# Design review: a nanobody against Gb from Venturia

Target sequence, Gb: MSIQEKYDDAYKNAKNLKGGDQQDQLDFYGWAKVASGADFAEAKRPGGFDFQGKYKYGAWEKVVMAGLSKERAQEEYVKRFEELKNKHGLKA

Starting nanobody, numbered sequentially along the chain: DVQLQASGGGSVQAGGSLRLSCVASQNIEMFFAMGWYRQVPGSQRERVALIILGKIYYAGSVEGRFTISRDNAKNSIYLQMNNLKPEDSAVYYCRADAVDDYWGQGTQVTVSS

The two are predicted to dock like this:
Amino acid sequence: MSIQEKYDDAYKNAKNLKGGDQQDQLDFYGWAKVASGADFAEAKRPGGFDFQGKYKYGAWEKVVMAGLSKERAQEEYVKRFEELKNKHGLKA
Amino acid sequence: DVQLQASGGGSVQAGGSLRLSCVASQNIEMFFAMGWYRQVPGSQRERVALIILGKIYYAGSVEGRFTISRDNAKNSIYLQMNNLKPEDSAVYYCRADAVDDYWGQGTQVTVSS
Repeated sequence: MSIQEKYDDAYKNAKNLKGGDQQDQLDFYGWAKVASGADFAEAKRPGGFDFQGKYKYGAWEKVVMAGLSKERAQEEYVKRFEELKNKHGLKA
Repeated sequence: DVQLQASGGGSVQAGGSLRLSCVASQNIEMFFAMGWYRQVPGSQRERVALIILGKIYYAGSVEGRFTISRDNAKNSIYLQMNNLKPEDSAVYYCRADAVDDYWGQGTQVTVSS
């Protein structure tokens, strides 16, 4: 399977993971924004009262500032998904 | 599908108490934020209480009267509402945030004088 095919599968199934934590979800968010080709220069800056948006923006920014390409972000997403699937299982 | 089911609303006299529950169809440890919002007809939903990465925030109008809590074993969050006022009358919604954001169906709270 290509990395794109592995990523598409992981993205589709990530909501069915039986375990993981809040930071895993933010990491997935940041990788998915870059993996989908979203342009951080066009990202909406969250308002002062938008706590959820601040964490999401920060998660995306972290991946962008780390310099990950689209393919590298896909690889990181798949790696974490497989780790969590192996540790906790996947809901049918 | 992630589903959130809110319950526990009802009618109560001012000064009374209610406890709202929100049950998720998935392990809630996978949400980086969960909270309660409320809405009166004609207004935007307002945040009432939020748990985000273990930190808790309340709207100023409910601080000291409402308590949000989480029970991971029951995949649930709760809102304990004490010393209720007519101004607290609204439809209450639970929300969960992960890669995607999810809303529950509302539960009506009505506080009479």

Every structure and change in binding described here was computed rather than measured, and is best read as a plausible estimate.

## Step 1: V99P

Val99, in the binder's CDR3, rested against target Phe28 and Tyr29. With proline in its place, predicted binding was much weaker, and the starting design remained the running best. Pro99 only grazed target Gln25 and Lys56, and binder Tyr37 lost its hydrogen bond to target Gln52. Proline restricts the backbone and has no amide hydrogen, so it may have forced an unsuitable shape on the loop.

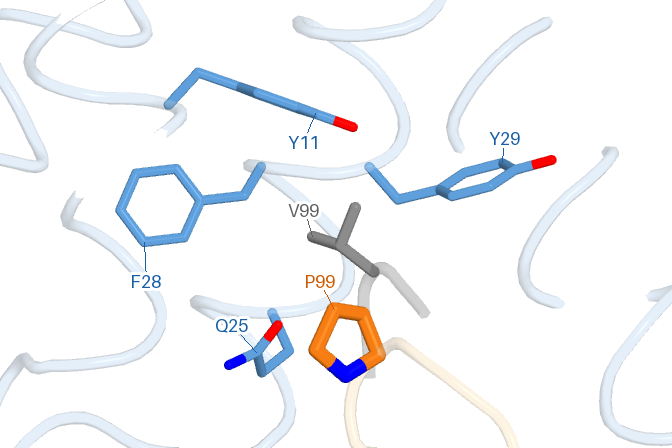
V99P, with the old side chain in gray, the new one in orange, and target Tyr11, Gln25, Phe28 and Tyr29 in blue. The close-ups each come from a single predicted structure, whose polar contacts are dashed; the text counts only contacts that most of the models share.

## Step 2: I52T

In CDR2, Ile52 touched Phe51, Gln52 and Tyr55 on a target helix. Threonine weakened predicted binding sharply and was dropped. Of those partners, it kept only Tyr55. A smaller, more polar side chain probably covered this largely aromatic patch less well.

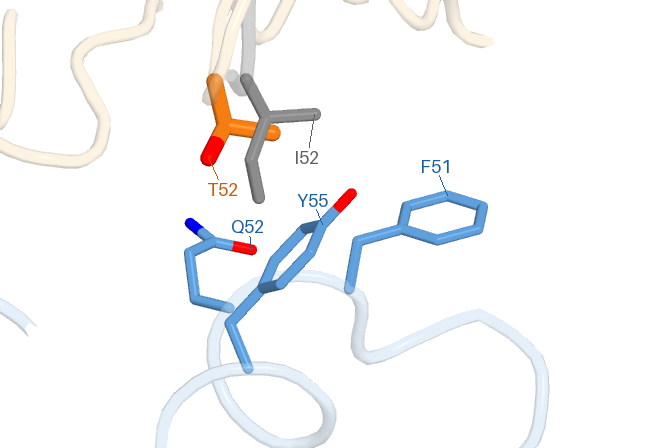
I52T beside target Phe51, Gln52 and Tyr55.

## Step 3: F31S/L53V/V99M

Phe31 in CDR1 brushed target Gln22, Leu53 in CDR2 lay against target Gln22, Leu26 and Tyr55, and Val99 met target Phe28 and Tyr29. Predicted binding was weaker, so none of the changes was kept.

Ser31 and Val53 made backbone hydrogen bonds to target Gln22, but Val53 packed only against Tyr55, and Met99 shifted to target Tyr11 and Gln25. Binder Asp97 lost its hydrogen bond to target Gln52, and binder Asp101 its salt bridge to target Lys56. These losses may have outweighed the gains, though no single change could be blamed.

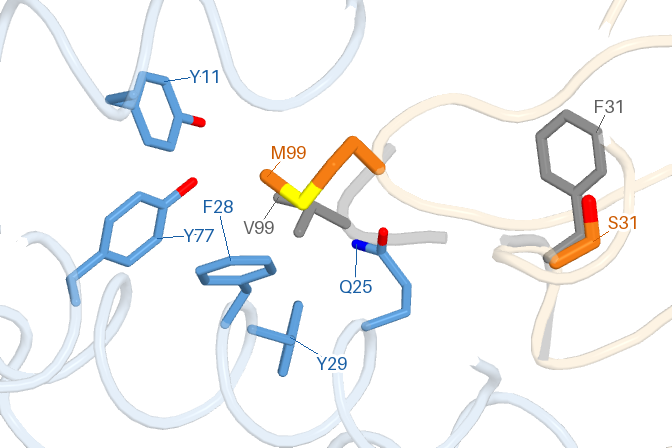
V99M and F31S, with target Tyr11, Gln25, Phe28, Tyr29 and Tyr77.

## Step 4: Q26D/F32T/D97N

In CDR1, Gln26 hydrogen-bonded to the backbone of target Lys15, and Phe32 sat among target Gln22, Leu26, Gln52 and Lys56. Asp97 in CDR3 hydrogen-bonded to that same Gln52. The combination gave far weaker predicted binding and was discarded. The variant could not be placed reliably on the target, leaving no contacts to interpret. Removing the ring of Phe32 was a plausible cause, but was not tested alone.

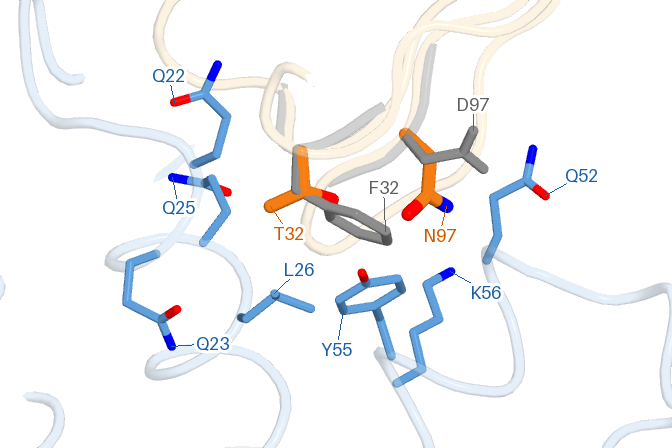
F32T and D97N laid onto the earlier design's pose, near target Gln22, Leu26, Gln52 and Lys56.

## Step 5: V99A

Binder Val99, against target Phe28 and Tyr29, was trimmed to alanine. Predicted binding became stronger, making this the running best. Ala99 still touched Tyr29 and gained a backbone hydrogen bond to target Gln25, although binder Met30 and Leu53 each gave up some packing. Removing valine's branch may have let the backbone settle closer to the target helix.

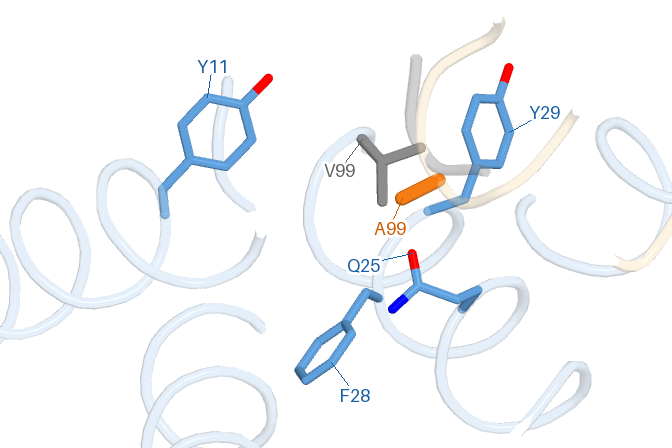
V99A among target Tyr11, Gln25, Phe28 and Tyr29.

## Step 6: D100Y

Asp100 in CDR3 made only glancing contact with target Tyr11 and Lys56. Tyrosine led to weaker predicted binding and was not retained. It lay against target Tyr11 and hydrogen-bonded to that residue's backbone, so the contacts did not explain the result. Losing a negative charge near Lys56 was one possible cost.

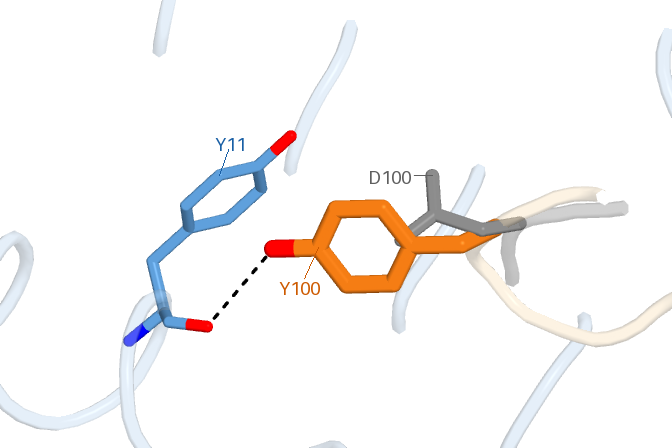
D100Y next to target Tyr11.

## Step 7: F31L

In the running best, binder Phe31 made a backbone hydrogen bond to target Gln22. Predicted binding was much weaker with leucine, so phenylalanine stayed. The bond survived, while binder Met30 traded target Gln25 for Gly19 and binder Asp97 gained a salt bridge to target Lys56. Nothing here clearly accounted for so large a loss, though the ring may have supported the shape of CDR1.

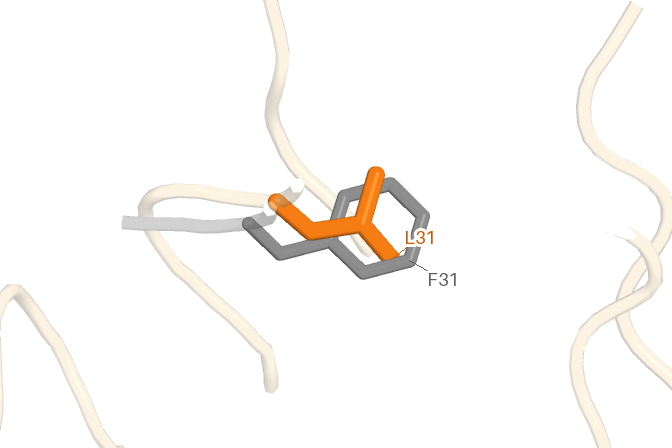
F31L, with no target residue near enough to be drawn.

## Step 8: L53I/D97S/A99S

Binder Leu53 touched target Gln22 and Tyr55, Asp97 hydrogen-bonded to target Gln52, and Ala99 engaged target Gln25 and Tyr29. Together the changes weakened predicted binding, and they were set aside. Ile53 kept leucine's partners, but both serines were left in only faint contact with the target. The lost CDR3 hydrogen bonds were the likeliest explanation.

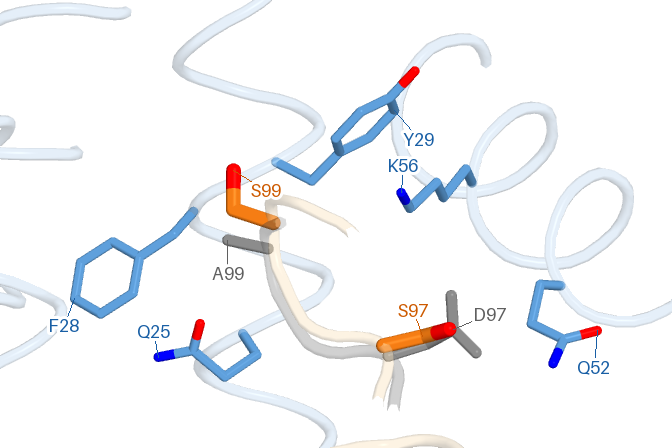
A99S and D97S, with target Gln25, Phe28, Tyr29, Gln52 and Lys56.

## Step 9: D97T

Binder Asp97, which both touched and hydrogen-bonded to target Gln52, was changed alone. Much weaker predicted binding followed, and the running best stood. Thr97 kept the contact without the bond, and binder Ala99 lost its hold on target Gln25 and Tyr29. The aspartate therefore seemed to position nearby CDR3 residues as well as anchor Gln52.

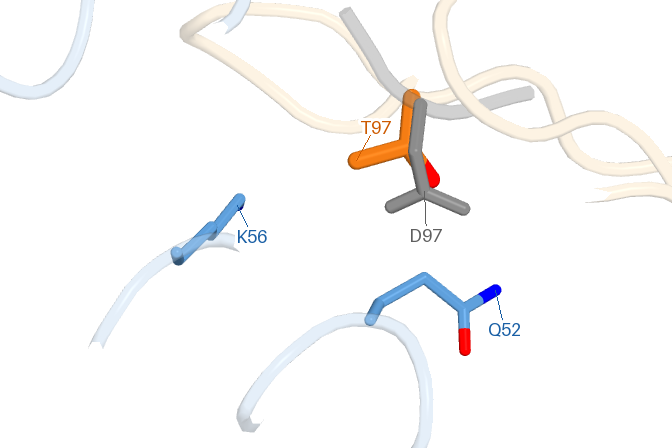
D97T beside target Gln52 and Lys56.

## Step 10: M30Q/Y57I/A99Q

Met30 in CDR1 touched target Gln25, and Tyr57 in CDR2 touched target Phe51. Binder Ala99 met target Tyr29 and had a backbone hydrogen bond to Gln25. Predicted binding was stronger, and all three changes entered the running best.

Gln30 hydrogen-bonded to the backbone of Leu17 and Gly19 in a target loop, while Ile57 stayed against Phe51. Gln99 kept the bond to Gln25, reached target Tyr11, Phe28 and Tyr77, and hydrogen-bonded to Tyr77. A long side chain with a polar tip plausibly suited this aromatic pocket, although this step could not divide the credit.

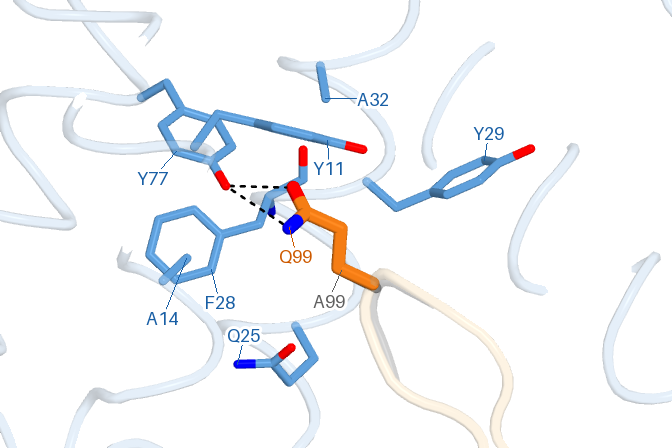
A99Q among target Tyr11, Gln25, Phe28, Tyr29 and Tyr77.

## Step 11: Q99V

Binder Gln99, in contact with target Tyr11, Gln25, Phe28 and Tyr77, was returned to the original valine. This made predicted binding far weaker, and glutamine was retained. Val99 touched target Phe28 and Tyr29 but made no hydrogen bond to Gln25 or Tyr77. The reversal isolated a contribution from glutamine, probably through its reach and hydrogen bonding.

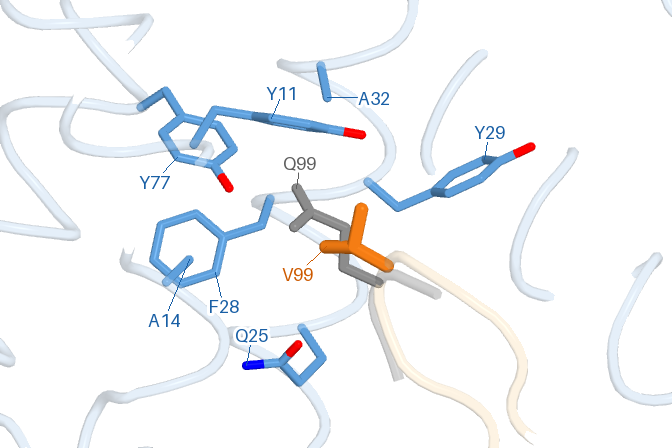
Q99V with target Tyr11, Gln25, Phe28, Tyr29 and Tyr77.

## Step 12: D100P

Proline replaced binder Asp100, which skimmed target Tyr11 and Lys56. The variant was rejected, its predicted binding being much weaker. Pro100 had no lasting contact with the target, and binder Arg95 now lay close to the similarly positive target Lys56. As with tyrosine, removing the acid may have upset the local charge balance, and proline could also have strained the loop.

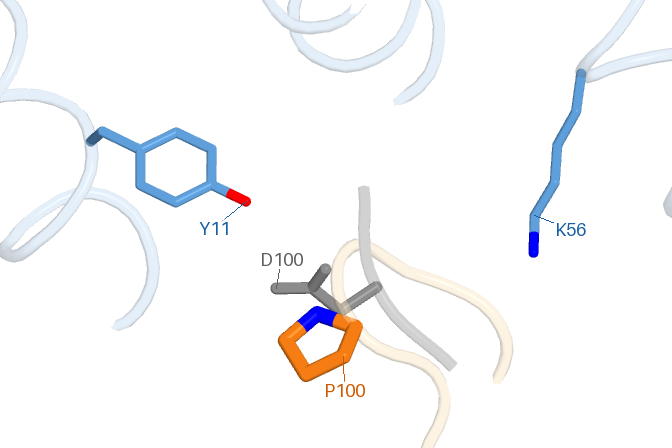
D100P near target Tyr11 and Lys56.

## Step 13: F31Y/A98Q/Q99E

Binder Phe31 had its backbone hydrogen bond to target Gln22, Ala98 in CDR3 touched target Gln25, and Gln99 hydrogen-bonded to target Gln25 and Tyr77. Predicted binding came out far weaker, and nothing was carried forward.

Tyr31 lost the bond to Gln22, while Gln98 still touched Gln25. Glu99 kept the bond to Tyr77 but lost the one to Gln25. Burying a charge among aromatic rings was probably costly, though the other changes may have contributed.

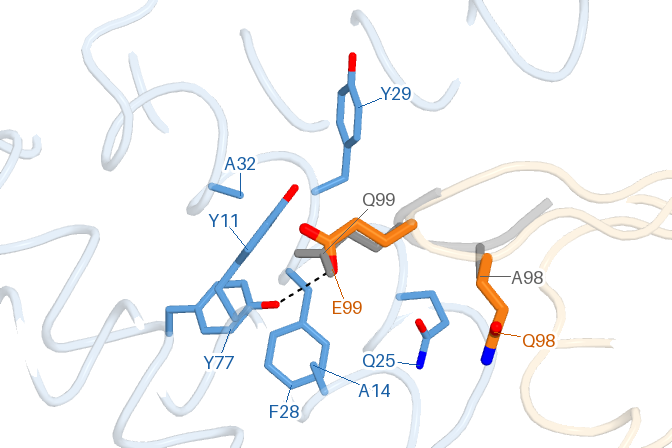
Q99E and A98Q, with target Tyr11, Gln25, Phe28, Tyr29 and Tyr77.

## Step 14: Q30L/I57Y/Q99V

Binder Gln30 bonded to the backbone of target Leu17 and Gly19, Ile57 touched target Phe51, and Gln99 occupied the aromatic pocket. Weaker predicted binding left the running best unchanged.

Leu30 spread over target Leu17, Gly19, Gly20 and Gln25, Tyr57 kept Phe51, and binder Asn27 gained a hydrogen bond to the backbone of target Lys18. Val99 touched target Tyr11, Phe28 and Tyr29, without glutamine's hydrogen bonds. The loss was milder than with Q99V alone, suggesting that the changes at 30 and 57 together compensated in part.

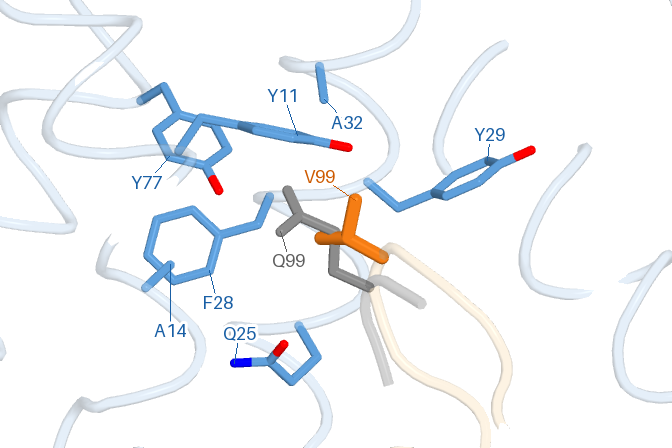
Q99V beside target Tyr11, Gln25, Phe28, Tyr29 and Tyr77.

## Step 15: Q99P

Binder Gln99, hydrogen-bonded to target Gln25 and Tyr77, was exchanged for proline. Predicted binding weakened greatly, and the change was discarded. No dependable arrangement of the complex emerged. Proline presumably both vacated the pocket and constrained the backbone, consistent with step 1.

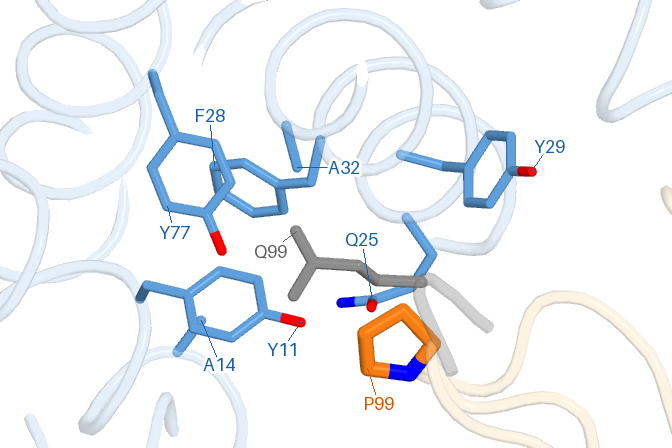
Q99P with target Tyr11, Gln25, Phe28, Tyr29 and Tyr77.

## Step 16: Q99L

Leucine, similar in size but nonpolar, replaced binder Gln99 against target Tyr11, Phe28 and Tyr77. The result was much weaker predicted binding, so glutamine stayed. Leu99 touched target Tyr11, Phe28 and Tyr29 and preserved the backbone hydrogen bond to Gln25, but lost Tyr77. This pointed to glutamine's amide tip, and its bond to Tyr77, as the feature that hydrophobic packing could not replace.

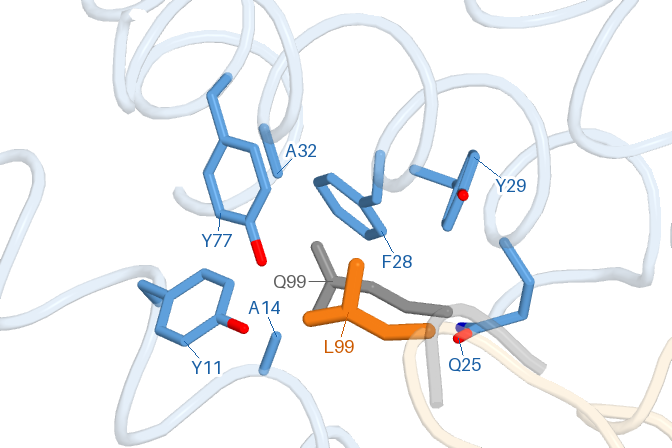
Q99L among target Tyr11, Gln25, Phe28, Tyr29 and Tyr77.

## Step 17: L53F

Leu53 in CDR2 lay against target Gln22 and Tyr55. Phenylalanine strengthened predicted binding and joined the running best. It kept both partners and reached target Leu26, a contact leucine had lost in step 5. In CDR3, Ala98 and Gln99 gained backbone hydrogen bonds to target Lys56. The larger ring may have filled the space between the target helices better and helped seat the whole binder.

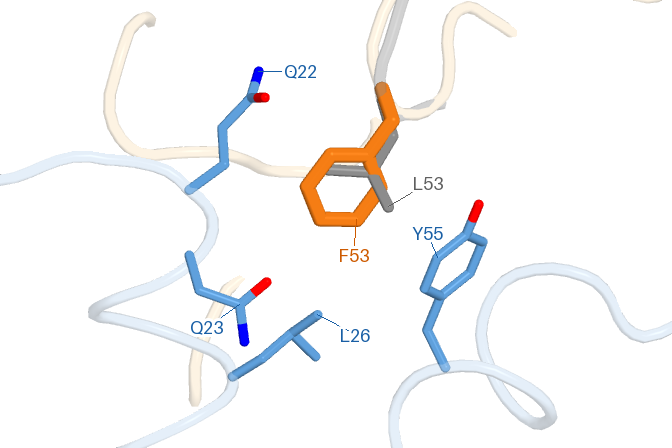
L53F beside target Gln22, Gln23, Leu26 and Tyr55.

## Step 18: Q99L

With Phe53 present, binder Gln99 touched target Tyr11, Phe28, Tyr29 and Tyr77, and hydrogen-bonded to Gln25, Lys56 and Tyr77. Leucine gave far weaker predicted binding and was not kept. It held the other aromatic contacts and the bond to Gln25 but lost Tyr77, and neither it nor binder Ala98 bonded to Lys56. The preference for glutamine thus appeared to hold with either residue at binder position 53.

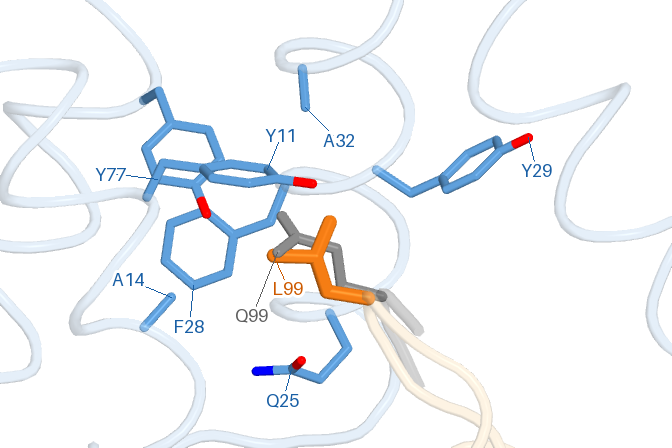
Q99L with target Tyr11, Gln25, Phe28, Tyr29 and Tyr77.

## The final design

The best design overall came from step 17 and differed from the start by M30Q/L53F/Y57I/V99Q. Its predicted binding was much stronger than that of the starting nanobody, and its interface was modelled with confidence.

Final sequence: DVQLQASGGGSVQAGGSLRLSCVASQNIEQFFAMGWYRQVPGSQRERVALIIFGKIIYAGSVEGRFTISRDNAKNSIYLQMNNLKPEDSAVYYCRADAQDDYWGQGTQVTVSS

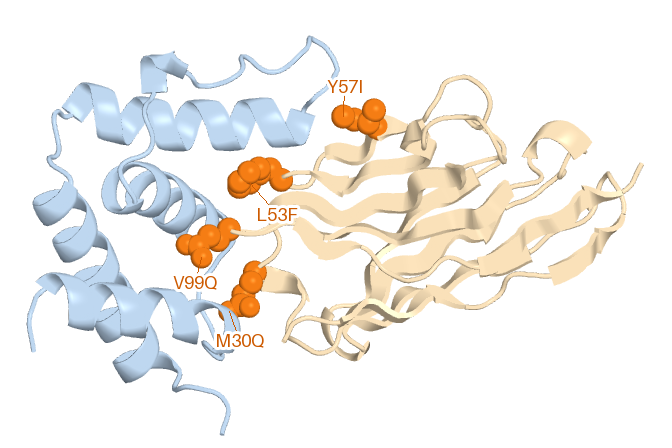
The final complex, with the target in pale blue, the binder in pale orange and the side chains that differ from the start as orange spheres.

## What this target wants from a binder

In CDR3, the predictions favored glutamine at 99, long and neutral enough to sit among target Tyr11, Phe28 and Tyr29 and hydrogen-bond to Tyr77. They also favored aspartate at 97, facing target Gln52, and at 100, near target Lys56. Binder Asp101 formed a salt bridge to that lysine but was never varied.

In CDR2, they favored hydrophobic bulk: isoleucine at 52 over target Phe51 and Tyr55, and phenylalanine at 53 against target Gln22, Leu26 and Tyr55. Binder Tyr37, Arg47 and Leu50, also never varied, surrounded target Phe51 and Gln52.

In CDR1, Phe31 was preferred despite little side-chain contact, and Phe32 lay centrally in the interface, though it was never changed alone. Binder Gln30 and Ile57 had no separately demonstrated benefit, so those positions remained open.

The predictions disfavored proline at binder positions 99 and 100, valine or leucine in place of Gln99, and threonine at 52 or 97. A negative charge at 99 also looked unfavorable, although it was tried only in combination. Extra contacts alone did not ensure stronger predicted binding, as tyrosine at 100 showed.